The target is a DUF3127 domain-containing protein from Prevotellaceae.

Target sequence: MQNFKVAKLLPAQSGVSQKDGRPWKSREVILEAVQNAIHPDRFVARLFGDAVDKFTAQEGDTIAVGLYHKVREYNGRYYGETSIVDFAQGQAQPF

Starting minibinder sequence: GEEYTVEERKMPFENEKLDAYFMVELYRVRDEDGRVVDEYFRAFLYGYSEETEEILDRIEDAVEEFLEENPDGDWDDLEDLIEEIVNA

In silico complex, binder last:
């Protein structure tokens, strides 16, 4: 896992599955690289399911996250998609 | 521009043995006449492992095949197919 600053928490989204009523949840988070730079790198990452509830970090916190980066192709164009697949909140990673 | 409608369905799945969650988001675009002009999806994972990554790859392959073979298909059938992959 790698440390990132939580730059912004976007509103959580939720609903129920149309077929059998199972709940779904998602949330987008803007993460910022911990860099000595004027404009540190930022990107959007998504949380799903119970992870939305377990993710209690606030804007400005530094957290350790595991990321999964995918490339999706649609109509001949390529798009990056990033999800948070693991995280640790209260265990600072000095390295 | 032209007026299109987009139908969206979010399909959550859980594998308790692997402590993993999968989300498949389906989209169906119709023109003003009600004809399906496009279908696409996004697939996501929480709970990374080599095994869950392989499951996600199998989900993506199955969804791609289903959408190619079944335009305007029944998404309940697709959801059943994915459930079998997640919890096989």
């Amino acid at each position: 896992m790698q440390n990132f600053k939580v730059a912004k928490l976007l509103p959580a989204q939720s609903g129920v599955s149309q077929k059998d009523g199972r709940p779904w949840k998602s949330r987008e988070v803007i993460l910022e690289a911990v860099q000595n730079a004027i404009h540190p790198d930022r990107f959007v990452a998504r949380l799903f399911g119970d992870a939305v509830d377990k993710f209690t970090a606030q804007e400005g916190d530094t957290i350790a996250v595991g990321l999964y980066h995918k490339v999706r192709e649609y109509n001949g164009r390529y798009y990056g998609e990033t999800s948070i697949v693991d995280f640790a909140q209260g265990q600072a990673q000095p390295f | 521009g032209e007026e299109y409608t987009v139908e969206e369905r979010k399909m959550p799945f859980e594998n308790e043995k692997l402590d993993a969650y999968f989300m498949v988001e389906l989209y169906r675009v119709r023109d003003e006449d009600g004809r399906v002009v496009d279908e696409y999806f996004r697939a996501f994972l929480y709970g990374y492992s080599e095994e869950t990554e392989e499951i996600l790859d199998r989900i993506e392959d199955a969804v791609e095949e289903f959408l190619e073979e079944n335009p305007d298909g029944d998404w309940d059938d697709l959801e059943d197919l994915i459930e079998e992959i997640v919890n096989a």

All structures and effects on binding described here are computed, and none has been tested experimentally.

The first candidate combines Tyr27Phe and Gly47Ser. Binder Tyr27, on the second strand, has no lasting target contact, while Gly47, in a loop, makes a backbone-to-backbone hydrogen bond with target Val85. This form of the binder is predicted to grip less tightly, so the starting design remains the current lead. No reliable pose emerges. The loop may need glycine's backbone freedom, but the two replacements cannot be separated.

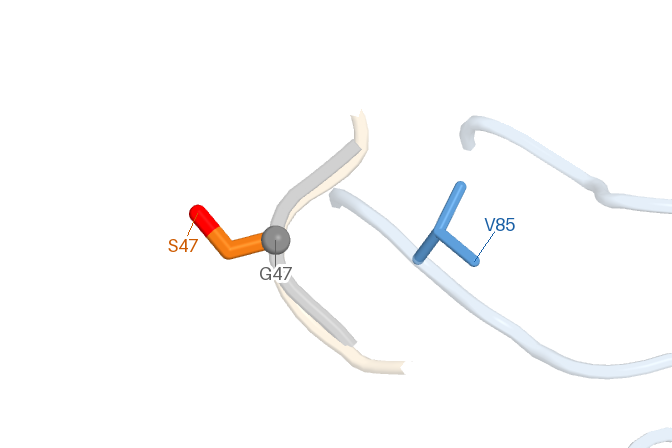
Gly47Ser beside target Val85, with the old residue in gray, the new one in orange and the target in blue. Only one of the repeated predictions is pictured each time, with dashes for its possible hydrogen bonds; the text counts only contacts that most of the models share.

Phe44Tyr adds a hydroxyl to a third-strand ring that rests against target Arg46 and Phe48. With it in place, the modeled binder engages the target worse than the current lead does. Its placement is too uncertain to show why.

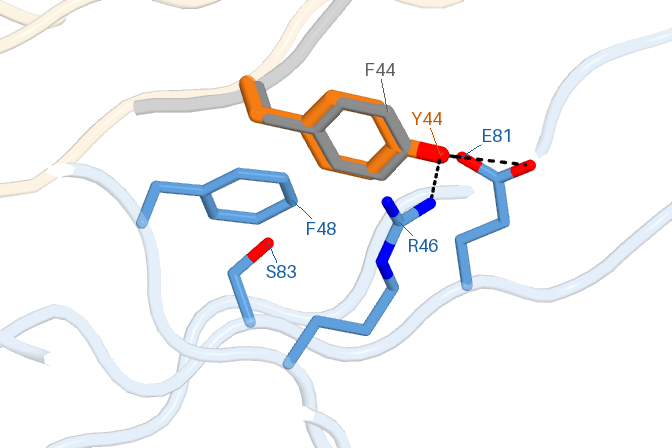
Phe44Tyr with target Arg46, Phe48, Glu81 and Ser83.

Phe13Tyr comes with Glu79Trp. Binder Phe13, on the first strand, only grazes target Arg22. Binder Glu79, on the second helix, hydrogen-bonds to target Ser17 and lies against Lys19, near the like-charged Asp20. Predicted binding deteriorates sharply versus the current lead, leaving no dependable pose. A bulky indole may suit this polar patch poorly, though either replacement could be responsible.

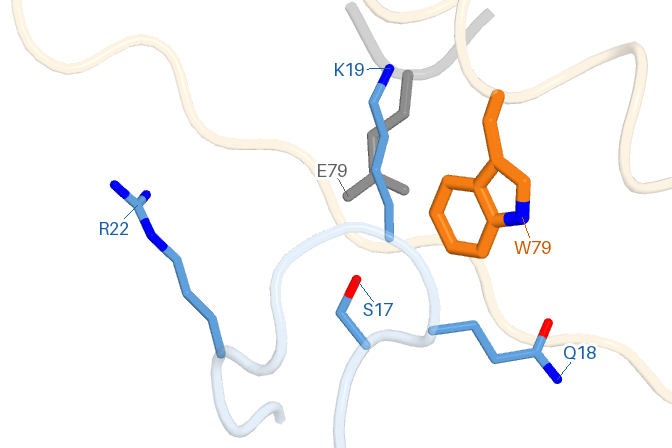
Glu79Trp with target Ser17, Gln18, Lys19 and Arg22.

Phe22Tyr alters a second-strand residue that makes no consistent contact with the target. Owing to this replacement, the complex is expected to weaken. The binder cannot be placed reliably, and the contacts offer no explanation.

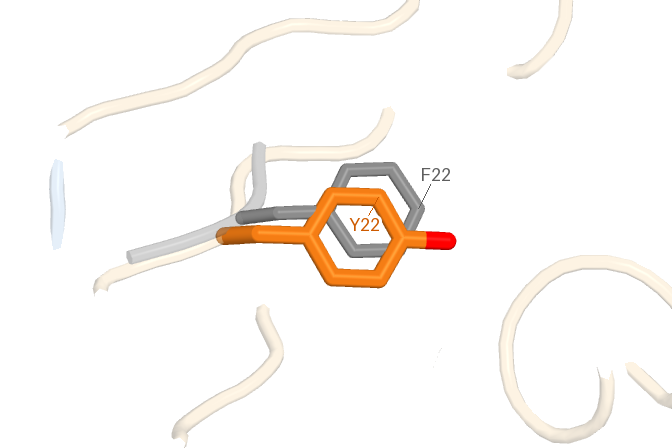
Phe22Tyr, with no target residue near enough to draw.

Tyr46Val replaces a third-strand ring that sits against target Ala51, Val85, Asp86 and Phe87. On this prediction, it would make binding far weaker. There is no trustworthy pose, but valine is probably too short to cover this largely nonpolar patch.

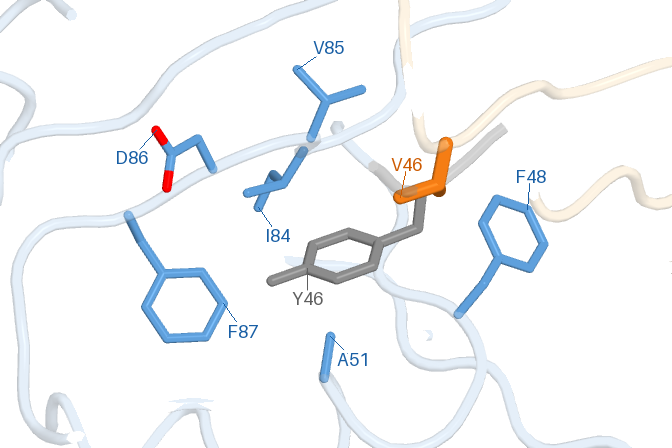
Tyr46Val with target Phe48, Ala51 and Ile84 through Phe87.

Asp76Gln changes a second-helix residue that touches target Lys19 and makes a backbone hydrogen bond with it. The Asp76Gln form is predicted to grip much less tightly, and its position on the target is unresolved. Glutamine could in principle keep a backbone bond, so losing the negative charge beside the lysine is a plausible cause.

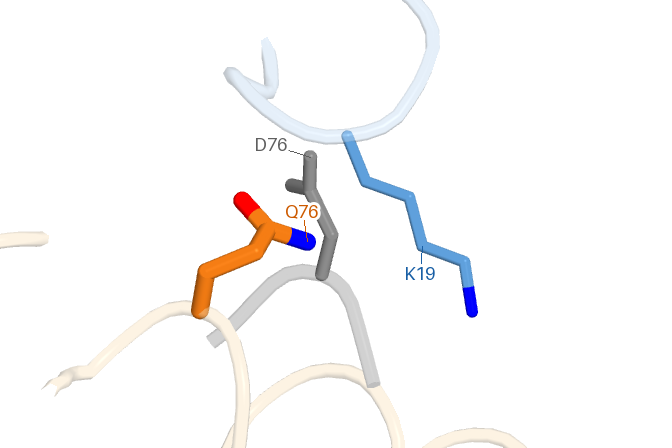
Asp76Gln beside target Lys19.

Met23Glu puts a charge on the second strand, where methionine lies against target Trp24 and Phe48. With it in place, the target is engaged about as well in the model, and the current lead is kept. Binder Glu23 retains target Phe48 but loses Trp24, and binder Pro12 loses its backbone hydrogen bond to target Arg22. Gains elsewhere may compensate: binder Arg9 hydrogen-bonds to target Gln18, while binder Pro12 and Tyr46 reach target Pro23 and Ile84, respectively.

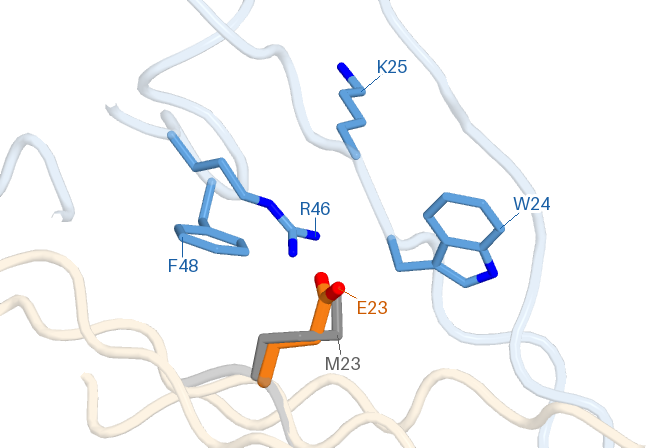
Met23Glu with target Trp24, Lys25, Arg46 and Phe48.

Leu45Met and Tyr46Phe change neighbors on the third strand. Binder Leu45 only brushes target Ser83, Ile84 and Val85, while Tyr46 covers the patch around target Ala51 and Phe87. Predicted binding improves, and this candidate becomes the current lead. Met45 settles against target Tyr68 and Val85, and Phe46 keeps the old ring's contacts while adding target Leu47 and Ile84. Binder Phe41 gains packing and a backbone hydrogen bond with target Arg72, although binder Asp76 loses its backbone bond to target Lys19. A flexible methionine and a ring without a hydroxyl may fit this nonpolar surface more closely, but neither can be credited alone.

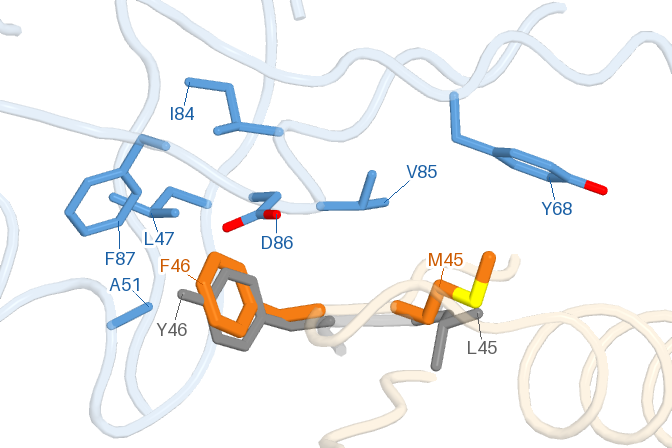
Leu45Met and Tyr46Phe with target Leu47, Ala51, Tyr68 and Ile84 through Phe87.

Tyr21Glu is paired with Phe46Tyr, which restores the hydroxyl at that nonpolar patch. Binder Tyr21, on the second strand, rests on target Phe48 and Gly49. Owing to the pair, the modeled complex weakens greatly and has no reliable arrangement. Trading aromatic packing for a charge could be costly, as could burying the hydroxyl, and their shares are unknown.

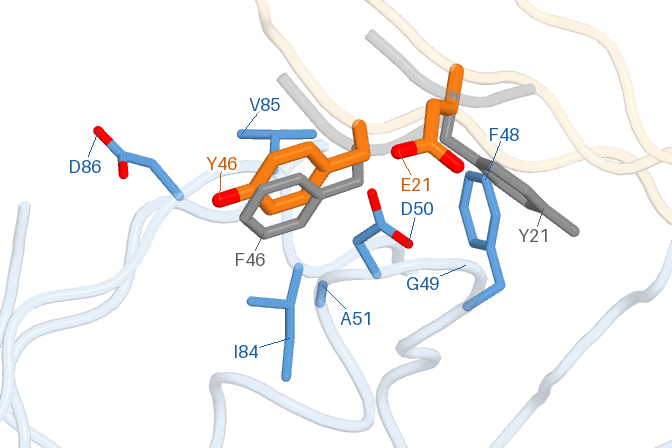
Tyr21Glu and Phe46Tyr with target Phe48 through Ala51 and Ile84 through Asp86.

Leu56Tyr enlarges a first-helix residue that touches target Tyr68. On this prediction, it would make binding stronger, and it joins the current lead. Tyr56 lies against target Tyr68 and Lys70 and hydrogen-bonds to Arg72. Binder Met45 gains a backbone hydrogen bond to target Ser83, and binder Glu60 a salt bridge to target Arg72. Binder Phe41 gives up its backbone bond to that arginine, and Phe46 its contact with target Ile84. Tyrosine probably suits the site because its ring extends the packing while its hydroxyl reaches a polar partner.

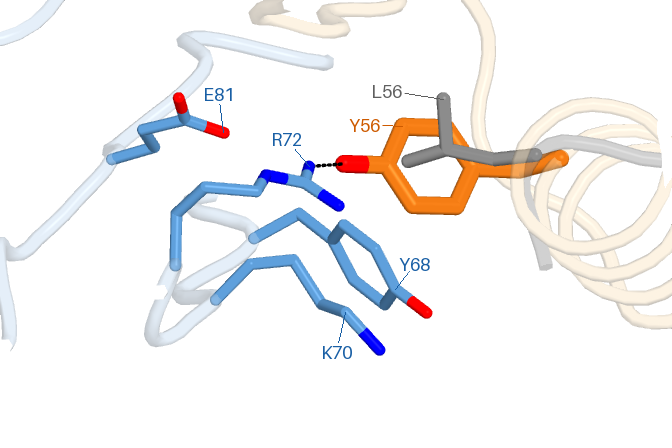
Leu56Tyr with target Tyr68, Lys70, Arg72 and Glu81.

Phe44Tyr returns on this background, where binder Phe44 contacts target Arg46, Phe48, Glu81 and Thr82. The Phe44Tyr form is predicted to grip about as tightly as the current lead and is not adopted. Tyr44 adds a hydrogen bond to target Arg46 and contact with Ser83, but binder Arg42 loses its salt bridge to target Glu81. These changes may cancel.

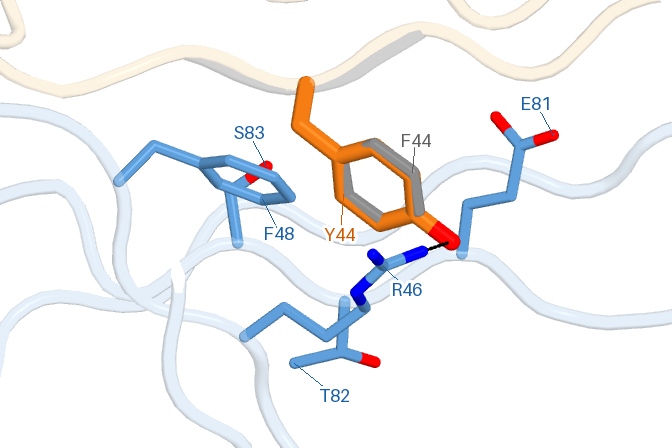
Phe44Tyr with target Arg46, Phe48, Glu81, Thr82 and Ser83.

Glu39Asn removes a charge from a third-strand position with no persistent target contact. With it in place, computed engagement is worse than for the current lead. Asn39 merely skims target Tyr74, which does not explain the decline.

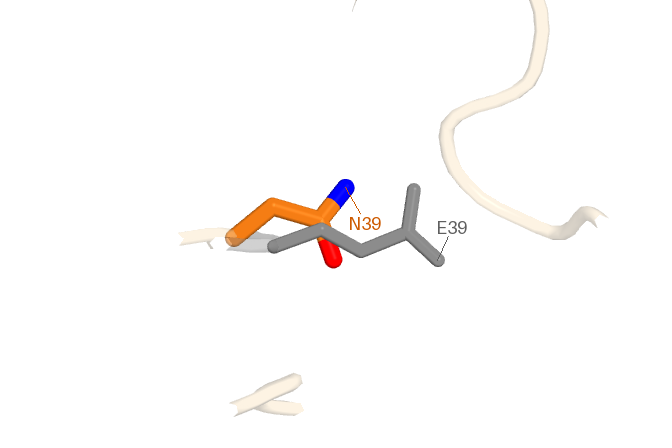
Glu39Asn, with no target residue close enough to show.

Pro12Phe is combined with Phe44Asn. Binder Pro12, on the first strand, sits against target Ser17 and Trp24 and makes a backbone hydrogen bond to Arg22. Binder Phe44 spans target Arg46, Phe48, Glu81 and Thr82. Predicted binding deteriorates greatly versus the current lead, with no credible pose. Losing proline's rigidity, the broad ring at position 44, or both could account for it.

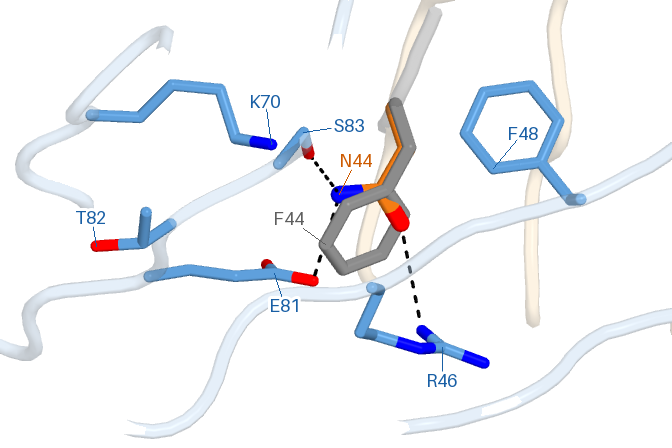
Phe44Asn with target Arg46, Phe48, Lys70 and Glu81 through Ser83.

Phe46Ile exchanges the ring that covers target Leu47, Ala51, Val85, Asp86 and Phe87 for a branched aliphatic chain. Owing to this replacement, the complex is expected to weaken greatly, and its geometry is uncertain. Taken with the valine result, this suggests that hydrophobicity is insufficient here without the reach and flat face of a ring.

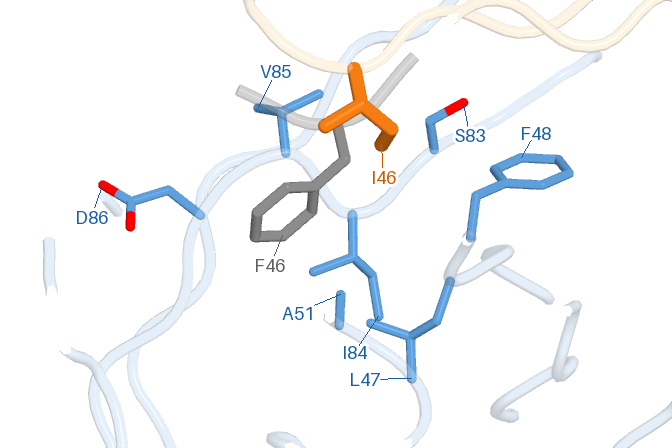
Phe46Ile with target Leu47, Phe48, Ala51 and Ser83 through Asp86.

Glu25Phe and Asp80Tyr both turn acids into aromatics. Binder Glu25, on the second strand, forms a salt bridge with target Arg46, and binder Asp80, on the second helix, forms one with target Lys19. On this prediction, the pair would make binding far weaker. No pose is dependable, but neither ring can supply a salt bridge, so lost charge pairing at either site is a likely cause.

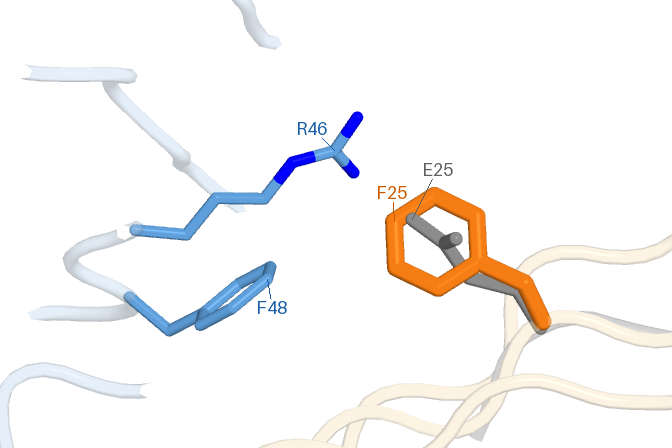
Glu25Phe with target Arg46 and Phe48.

Arg9Tyr and Lys10Ala alter the first strand, where binder Arg9 touches target Gln18 and binder Lys10 lies on target Trp24, near the like-charged Arg46. This form is predicted to grip less tightly than the current lead. Tyr9 and Ala10 keep the same packing partners, and the potential repulsion is gone, so the contacts leave the loss unexplained.

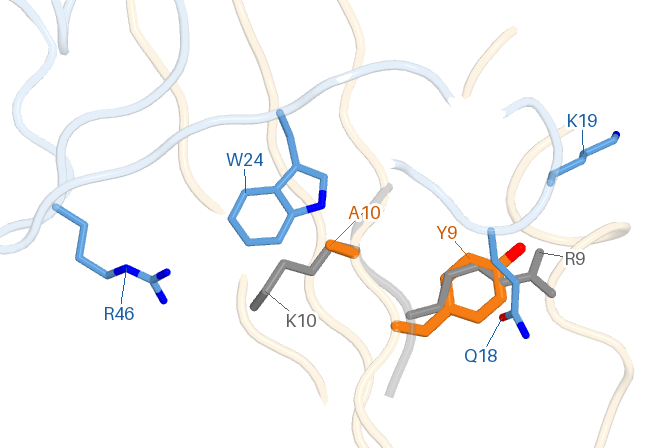
Arg9Tyr and Lys10Ala with target Gln18, Lys19, Trp24 and Arg46.

Ala43Leu enlarges a third-strand residue that now only grazes target Arg72 and Glu81. With it in place, the target is engaged better in the model, making this the current lead. Leu43 still touches those residues only lightly, along with target Ser83. Binder Arg42 gains a hydrogen bond to the backbone of target Gly80, while binder Glu60 loses its salt bridge to target Lys70. The benefit may be indirect, perhaps through the way the strand sits.

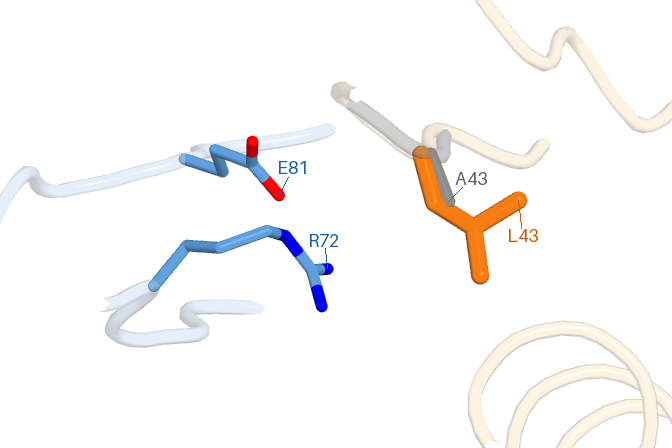
Ala43Leu with target Arg72 and Glu81.

Phe22Tyr and Phe44Tyr are now tried together. Binder Phe22 still lacks a lasting target contact, while Phe44 rests on target Arg46, Phe48 and Glu81 through Ser83. Predicted binding improves over the current lead, and both replacements are carried forward. Neither position changes its contacts, although binder Arg42 trades its bond to target Gly80 for packing against Tyr79. This does not clearly explain the gain. Neither replacement helps alone on earlier backgrounds, so the effect may depend on their pairing or on the intervening changes.

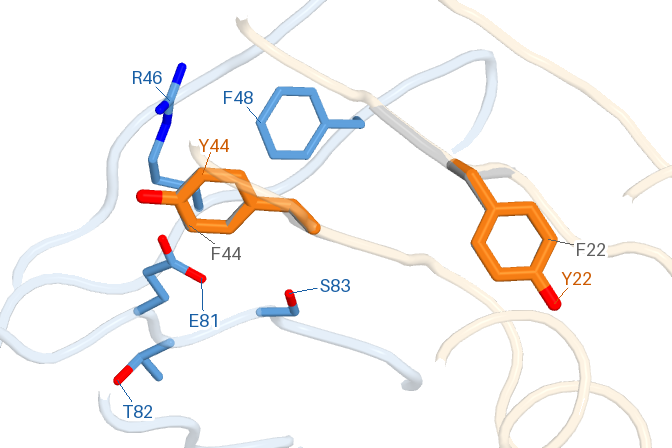
Phe22Tyr and Phe44Tyr with target Arg46, Phe48 and Glu81 through Ser83.

Pro12Asn comes with the reversion Tyr56Leu. Binder Pro12 contacts target Ser17, Arg22 and Trp24, and binder Tyr56 lies along target Tyr68 and Lys70 while hydrogen-bonding to Arg72. Owing to the pair, the modeled complex weakens, and the current lead stands. Asn12 keeps the backbone bond to target Arg22, touches Arg22 and Trp24, and bonds to the Pro23 backbone, but leaves Ser17. Leu56 keeps the packing without the bond to target Arg72. Among other shifts, binder Tyr40 moves from target Tyr74 to Tyr79, binder Asp38 loses a hydrogen bond to target Asn75, and binder Arg42 approaches the like-charged target Arg72. Losing Tyr56 probably contributes, given its earlier benefit alone, while the effect of Asn12 is unknown.

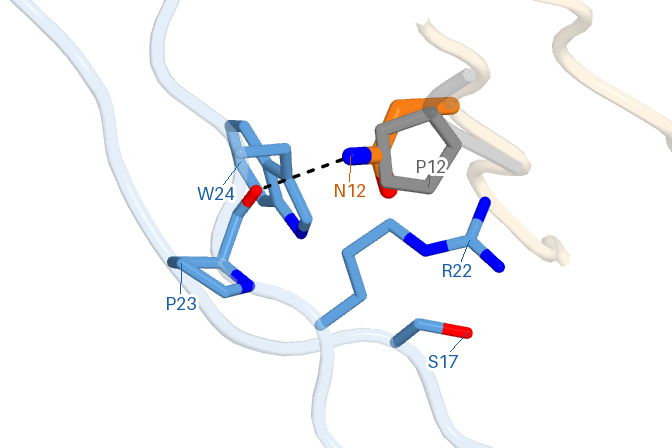
Pro12Asn with target Ser17, Arg22, Pro23 and Trp24.

The best design overall carries Phe22Tyr, Ala43Leu, Phe44Tyr, Leu45Met, Tyr46Phe and Leu56Tyr. It is predicted to bind far better than the starting design, and its interface is modeled with confidence.

Final sequence: GEEYTVEERKMPFENEKLDAYYMVELYRVRDEDGRVVDEYFRLYMFGYSEETEEIYDRIEDAVEEFLEENPDGDWDDLEDLIEEIVNA

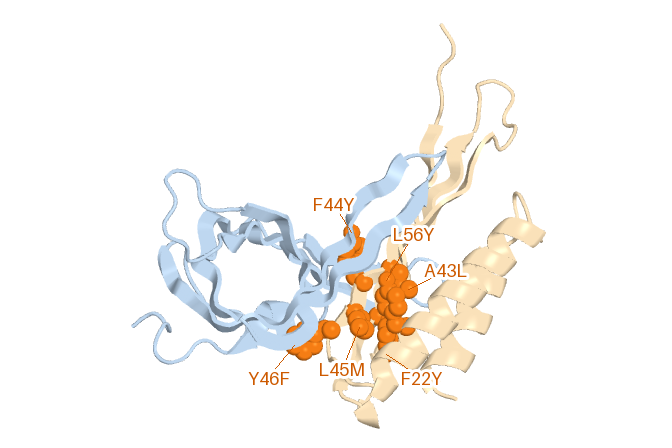
The final complex, with the target in pale blue, the binder in pale orange and the side chains that differ from the start as orange spheres.

The predictions favor an interface built around the binder's third strand and the loop after it, with backbone hydrogen bonds from Met45 and Gly47 to target Ser83 and Val85. Binder position 46 calls for an aromatic ring against target Leu47, Ala51, Val85 and Phe87, and does best as phenylalanine alongside Met45. Position 44 carries another ring over target Arg46 and Phe48, with the choice of phenylalanine or tyrosine depending on the surrounding sequence. Leucine is preferred to alanine at 43, and tyrosine to leucine at 56, where it both packs and hydrogen-bonds.

Around this center, the favored designs keep binder Pro12, Tyr21 and Met23 against the aromatic surface of target Trp24 and Phe48, although position 23 tolerates glutamate in the starting design. They also meet the target's basic residues with acids: binder Glu25 faces target Arg46, binder Glu60 faces target Arg72, and the second helix presents Asp76, Glu79, Asp80 and Glu83 to target Lys19 and Arg22.

The clearest things to avoid, on these predictions, are valine or isoleucine at binder position 46 and glutamine in place of Asp76, with a smaller penalty for asparagine in place of Glu39. Turning interface acids into aromatics, removing the rings at 21 or 44, and replacing Arg9, Lys10, Pro12 or Gly47 also look risky, though that evidence comes only from paired replacements.